# A helical minibinder against a putative pentatricopeptide protein from Rosaceae

The starting design is a 73-residue minibinder with four helices, lying across a mostly helical surface of a putative pentatricopeptide protein from Rosaceae. All structures and binding outcomes described here are computed rather than measured.

Target sequence: MQELKIHPTEETFTCMINVYSSLGMFRNITFLWGDMKRNMDNGNLVVSRDLYEYLLLNFVRGGYFERVMEVINYMKEHSMFADKWMYRSEFLKLHKNLYRNLKASEARTYAQRKRLEYVQAFRKWVGID

Starting binder sequence: NLENVTEEEHENLTPEQREERSRLRLERADREGEAAVAAAGGEEEAEAIRDAYMEELRARYSPEEILELELLA

Predicted complex (target, then binder):
């Protein structure tokens, strides 16, 4: 791939995200997102609103709230709206206990405190808090 | 079509329409994911594709760069 200067397309990333999403491999999607950012920086990839929203969905489902807030910021920089209703609903369905537990007592490591910060930022963005 | 609305159209949806739109979008995402696994040749082949991609990343990037991708991504 590198020797032929063939660059992944939006469709390439979408297909890979579809596979990882169906298998519940959300961590692998964070690596794809990193690779997407590198390709966007090099001018080799343009990401549509639909793909950004698909990334958001997967990162919310996987509980990667730092990535969620990062993608939201990318969408804002491109003047793209996001359907907050769906992400709010998915959060309440999948992660209500996560927030409660982090808030209650056990978010005391650095990693847990950072996770709480991003969950709180997400909750504010979708209008829960 | 509730799935494909403009921002203005979205702002005018009733709560019931917003919930139905969300349901349709979630169903489509799940359906496309299942189709992608099937197109890859099933779960074993899809996992092999993941493993091959991870090996390619390790060939292109240092362990530090891979950690950076995970932390920043």
């Amino acid at each position: 791939m590198q020797e032929l200067k063939i660059h992944p397309t939006e469709e390439t990333f979408t297909c890979m995200i579809n596979v990882y999403s169906s298998l519940g491999m959300f961590r692998n999607i964070t690596f794809l997102w990193g690779d997407m950012k590198r390709n966007m920086d090099n001018g080799n990839l343009v990401v549509s609103r639909d793909l950004y929203e698909y990334l958001l969905l997967n990162f919310v489902r996987g509980g990667y709230f730092e990535r969620v807030m990062e993608v939201i910021n990318y969408m804002k920089e491109h003047s793209m709206f996001a359907d907050k209703w769906m992400y709010r609903s998915e959060f309440l369905k999948l992660h209500k206990n996560l927030y409660r537990n982090l808030k209650a007592s056990e978010a005391r490591t650095y990693a847990q405190r950072k996770r709480l910060e991003y969950v709180q930022a997400f909750r504010k963005w979708v209008g829960i808090d | 079509n509730l799935e494909n609305v403009t921002e203005e159209e979205h702002e005018n949806l009733t709560p019931e329409q917003r919930e139905e739109r969300s349901r349709l979008r979630l169903e489509r995402a799940d359906r496309e994911g299942e189709a992608a696994v099937a197109a890859a040749g099933g779960e074993e082949e899809a996992e092999a594709i993941r493993d091959a991609y991870m090996e390619e990343l390790r060939a292109r990037y240092s362990p530090e760069e891979i950690l950076e991708l995970e932390l920043l991504a």

Binder helix 1 and the start of helix 2 meet the target's Phe81–Met86 stretch. Helix 3 crosses target Met16, Leu32 and Asp35, while helix 4 and the tail reach target Phe31, Arg38 and Arg67. Each variant is built on and compared with the template, the best design up to that point.

## The central helices and the tail

According to the prediction, A36H makes the binder no better or worse at holding the target. In helix 2, alanine packs against target Asn18 and Val19. Histidine trades Val19 for Cys15 and adds a hydrogen bond to Asn18, but two neighboring packing contacts disappear, so gains and losses may cancel. The template is unchanged.

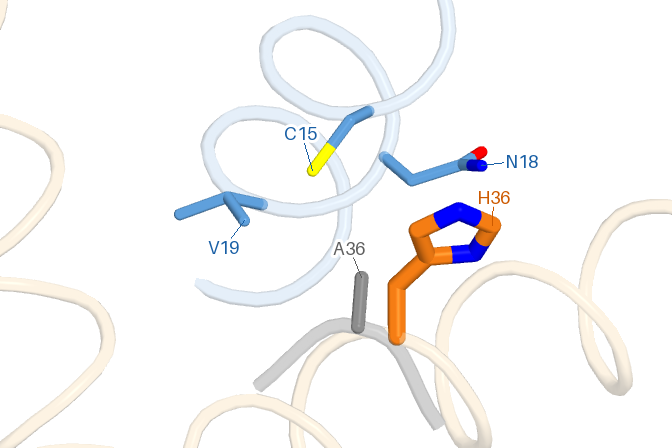
A36H near target Cys15, Asn18 and Val19, with the old side chain gray, the new one orange and target residues blue. Throughout, dashed lines are the polar contacts of just the one model drawn; a bond that most other predictions lack is treated as absent in the text.

Judged against the template, R21W+Y53L confers greatly diminished predicted binding. Binder Arg21 forms a salt bridge with target Asp83, though it lies near the like-charged Arg49. Binder Tyr53 packs on target Met16 and Leu32 and hydrogen-bonds to Asp35. The variant has no reliable pose, plausibly because both aspartates lose a partner.

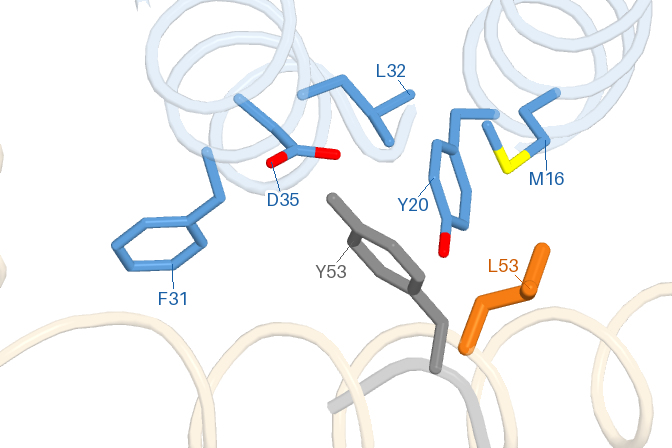
Y53L with target Met16, Leu32 and Asp35.

R60L+L69W yields a binder predicted to be looser, and its placement is uncertain. Leucine cannot reproduce the salt bridge from binder Arg60 to target Asp35. Tryptophan may also be too bulky where Leu69 rests against target Gly34 and Arg38, but the effects cannot be separated.

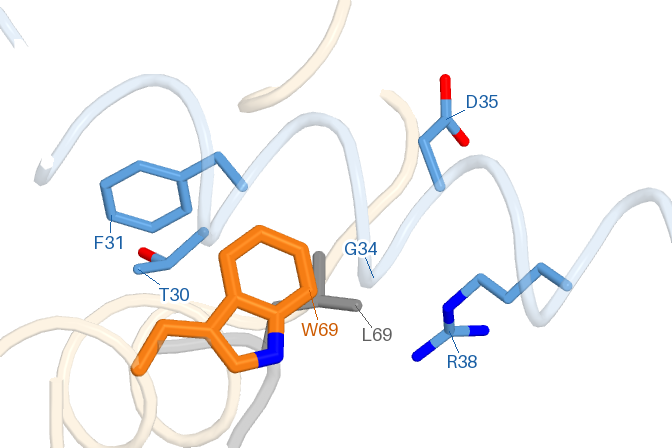
L69W laid onto the earlier design's pose, near target Phe31, Gly34 and Arg38.

In the model, A73Q makes the binder better at holding the target. The terminal alanine touches target Thr30 and makes a backbone hydrogen bond to Arg67. Glutamine gives up both and packs on target Tyr64, suggesting that a longer side chain finds a better seat on that ring. This variant becomes the template.

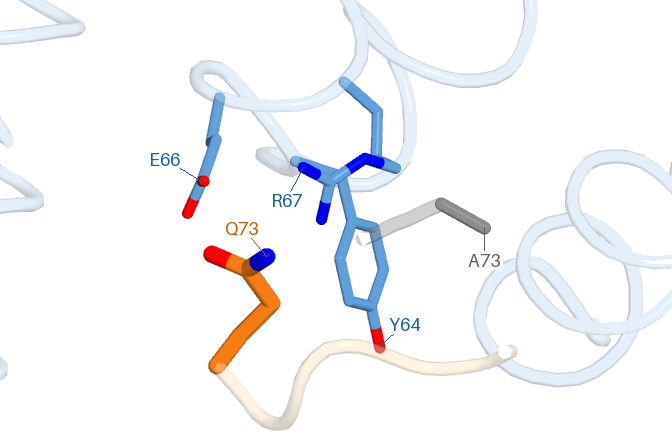
A73Q near target Tyr64, Glu66 and Arg67, with the old binder laid onto the new pose.

G33K+R60Q confers diminished predicted binding. Gly33 in helix 2 only grazes the target, whereas lysine packs on target Asn18, Ser21 and Ser22 and brings positive charge near Arg61. Binder residues 36 and 37 lose their hold on target Val19, and Gln60 forfeits the Asp35 salt bridge. Crowding, repulsion and the lost charge pair could all contribute.

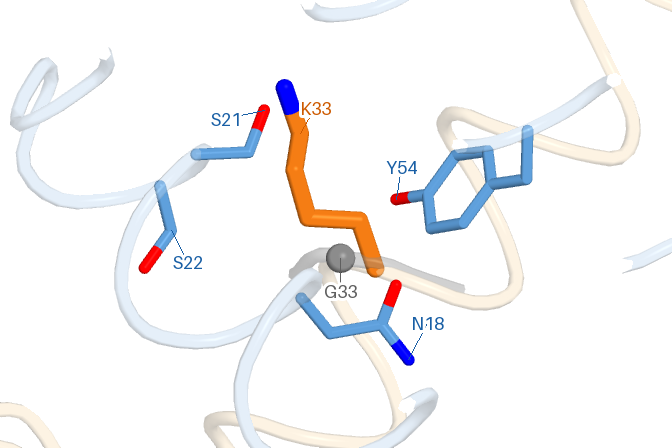
G33K with target Asn18, Ser21 and Ser22.

E43Q+M54F, both in helix 3, yields a much looser binder in the prediction. Residue 43 still packs on target Leu23 and residue 54 on target Phe31, so the contacts do not explain the drop.

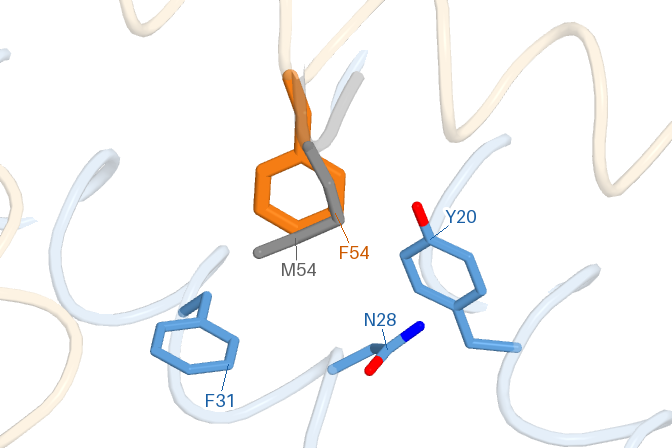
M54F with target Tyr20, Asn28 and Phe31.

E43D+Y53W is predicted to make the binder far worse at holding the target, and no dependable pose emerges. Aspartate shortens the side chain that reaches target Leu23, while tryptophan lacks the hydroxyl that tyrosine can offer target Asp35. Together with the Y53L variant, this suggests a close fit for tyrosine, although neither mutation is tested alone.

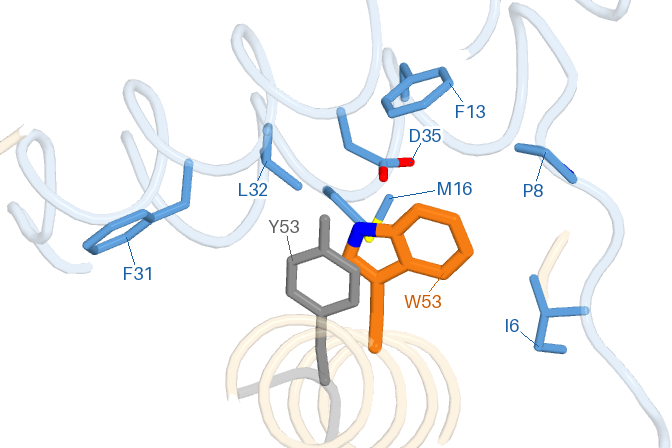
Y53W with target Met16, Phe31, Leu32 and Asp35.

## The target's Phe81–Met86 stretch

Relative to the template, S22A+E56D confers weaker computed binding. Binder Ser22 packs on target Met86, and alanine adds Trp85; neither acid at binder position 56 makes a steady contact. The pose shifts, however, pulling binder Ala36 and Val37 off target Val19, which may outweigh the local gain.

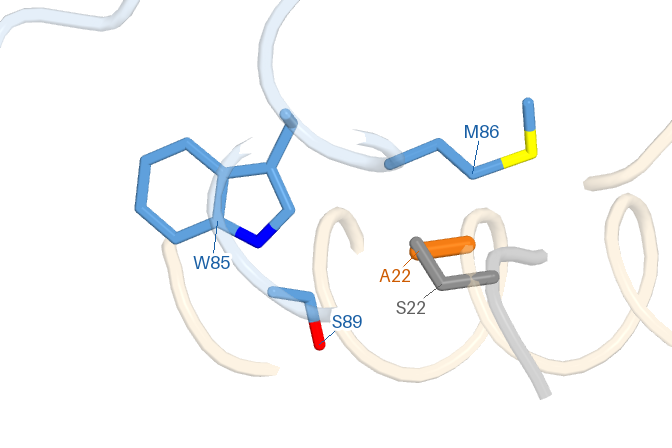
S22A with target Trp85, Met86 and Ser89.

E7I+E19A is expected to yield a much looser binder, with no well-defined position on the target. Binder Glu7 packs on target Phe81, and binder Glu19 hydrogen-bonds to target Trp85. Alanine's side chain cannot accept that bond, a possible cause, though the isoleucine may share responsibility.

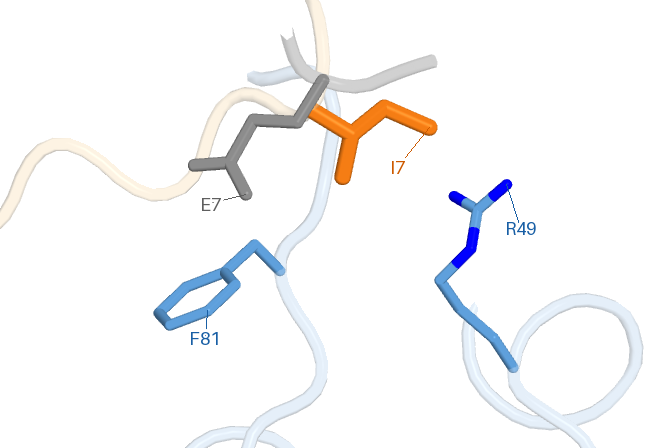
E7I with target Arg49 and Phe81.

According to the prediction, H10E makes the binder worse at holding the target. Both side chains pack from helix 1 against target Phe81 and Asp83. Histidine also hydrogen-bonds to Asp83, whereas glutamate puts a negative charge beside it, probably turning attraction into repulsion.

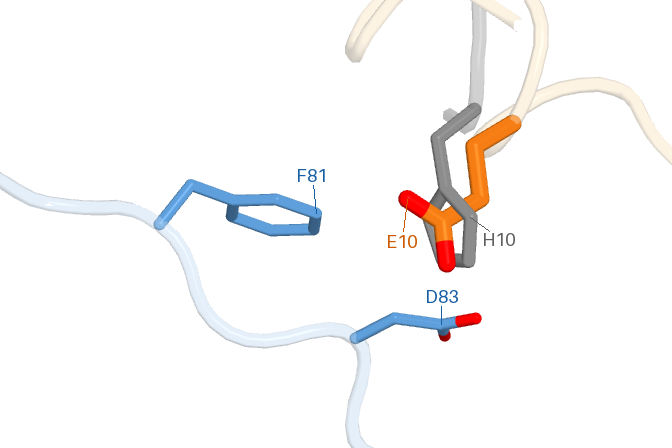
H10E with target Phe81 and Asp83.

## The two ends of the interface and helix 3

Judged against the template, R18H+L69F confers greatly improved predicted binding. Histidine in helix 2 keeps the arginine's packing on target Trp85. In helix 4, phenylalanine retains the leucine's contacts with target Gly34 and Arg38 and adds Phe31, and the backbones of binder residues 68 and 69 hydrogen-bond to target Arg67. Aromatic packing is an attractive explanation, but neither mutation is isolated. Both are carried forward.

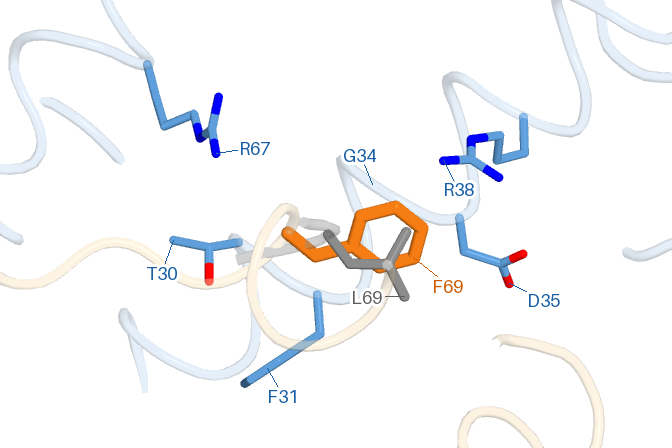
L69F with target Phe31, Gly34, Arg38 and Arg67.

E7R yields a binder predicted to be about equivalent to the template. Arginine keeps the packing on target Phe81 and adds a hydrogen bond to the backbone of target Ser79. Charge seems to matter little at this helix 1 position, and the mutation is not retained.

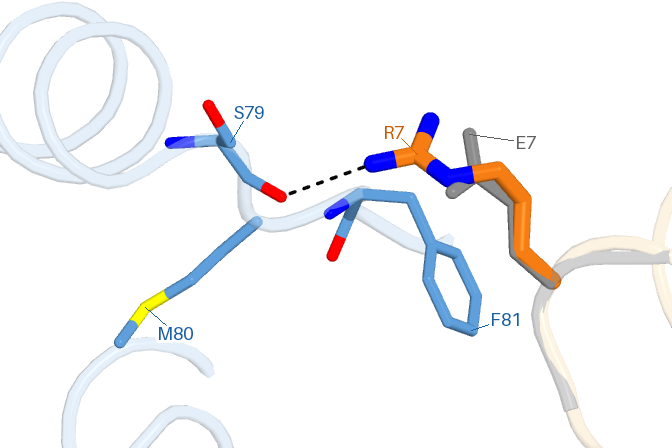
E7R with target Ser79, Met80 and Phe81.

In the model, H10Y+L71G makes the binder better at holding the target. Tyrosine preserves the histidine's contacts with target Phe81 and Asp83 and adds hydrogen bonds to the backbone of Lys84 and Trp85. Glycine surrenders the leucine's packing on target Arg67, but neighboring binder Leu72 gains target Lys114 and a backbone hydrogen bond to Glu66. Longer reach, a more flexible tail or both may help. The pair enters the template.

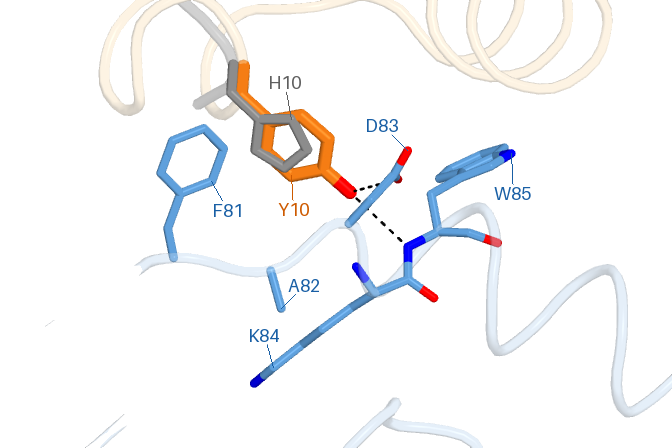
H10Y with target Phe81, Asp83, Lys84 and Trp85.

E56M confers essentially no change in predicted binding. The helix 3 glutamate only brushes target Met1, and methionine finds no lasting partner, consistent with a peripheral position. The template keeps Glu56.

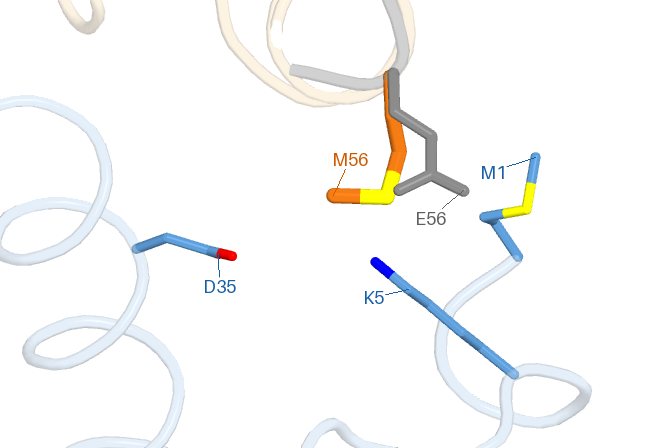
E56M with target Met1, Lys5 and Asp35.

Y61F+L72F yields a much looser binder in the prediction. In the loop after helix 3, Phe61 still packs on target Asp35 and Arg38 but loses the tyrosine's hydrogen bond to Asp35. In the tail, Phe72 keeps target Ala111 and Lys114 while exchanging packing on Glu66 for Tyr110. The missing hydroxyl is a plausible cause, though the larger tail residue may also cost.

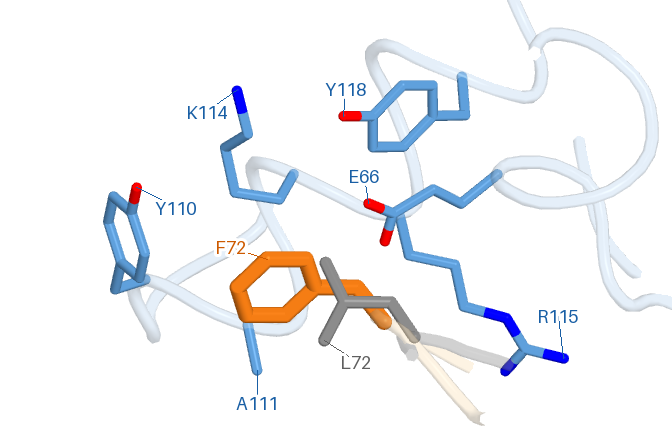
L72F with target Glu66, Tyr110, Ala111 and Lys114.

E43F+F69P is predicted to make the binder far worse at holding the target. Phe43, like the glutamate, packs on target Leu23. Pro69 abandons target Phe31, Gly34 and Arg38, and binder Arg60 and Tyr61 lose their bonds to target Asp35. Proline may distort helix 4, although a contribution from Phe43 cannot be excluded.

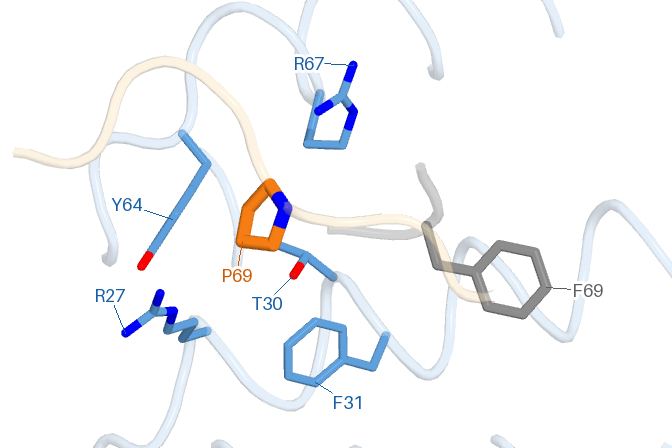
F69P near target Thr30, Phe31 and Arg67, with the old binder laid onto the new pose.

## The complete interface

The best design carries H10Y+R18H+L69F+L71G+A73Q. It is predicted to bind far better than the starting design, with a confidently modeled interface.

Final binder sequence: NLENVTEEEYENLTPEQHEERSRLRLERADREGEAAVAAAGGEEEAEAIRDAYMEELRARYSPEEILEFEGLQ

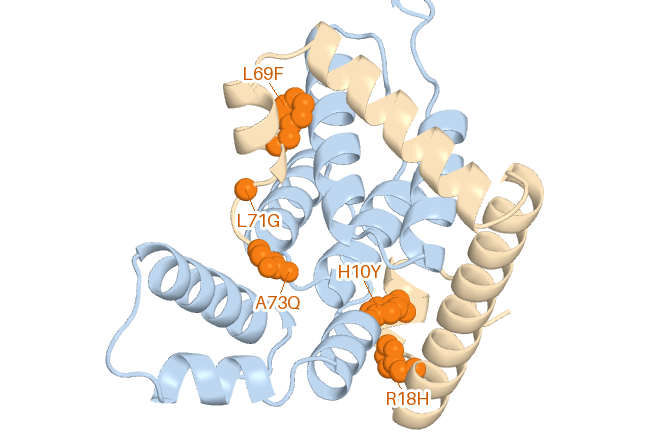
The final complex, with the target pale blue, the binder pale orange and side chains that differ from the start as orange spheres.

The predictions favor a binder that supplies polar partners to two target aspartates and packs against the aromatic residues beside them. Target Asp83 is met by binder Tyr10, Arg21 and Arg25, with His18 and Glu19 on nearby Trp85. Target Asp35 is met by binder Tyr53, Arg60 and Tyr61, with Phe69 on nearby Phe31. The favored tail has Gly71, Leu72 against target Ala111 and Lys114, and Gln73 against target Tyr64.

Binder positions 7, 36 and 56 tolerate the single mutations tried, without predicted gain. The predictions argue against an acid at position 10. Less certainly, since the evidence comes from paired mutations, they also disfavor removing partners of Asp35 or Trp85, lysine at 33, replacing Glu43, and tryptophan or proline at 69.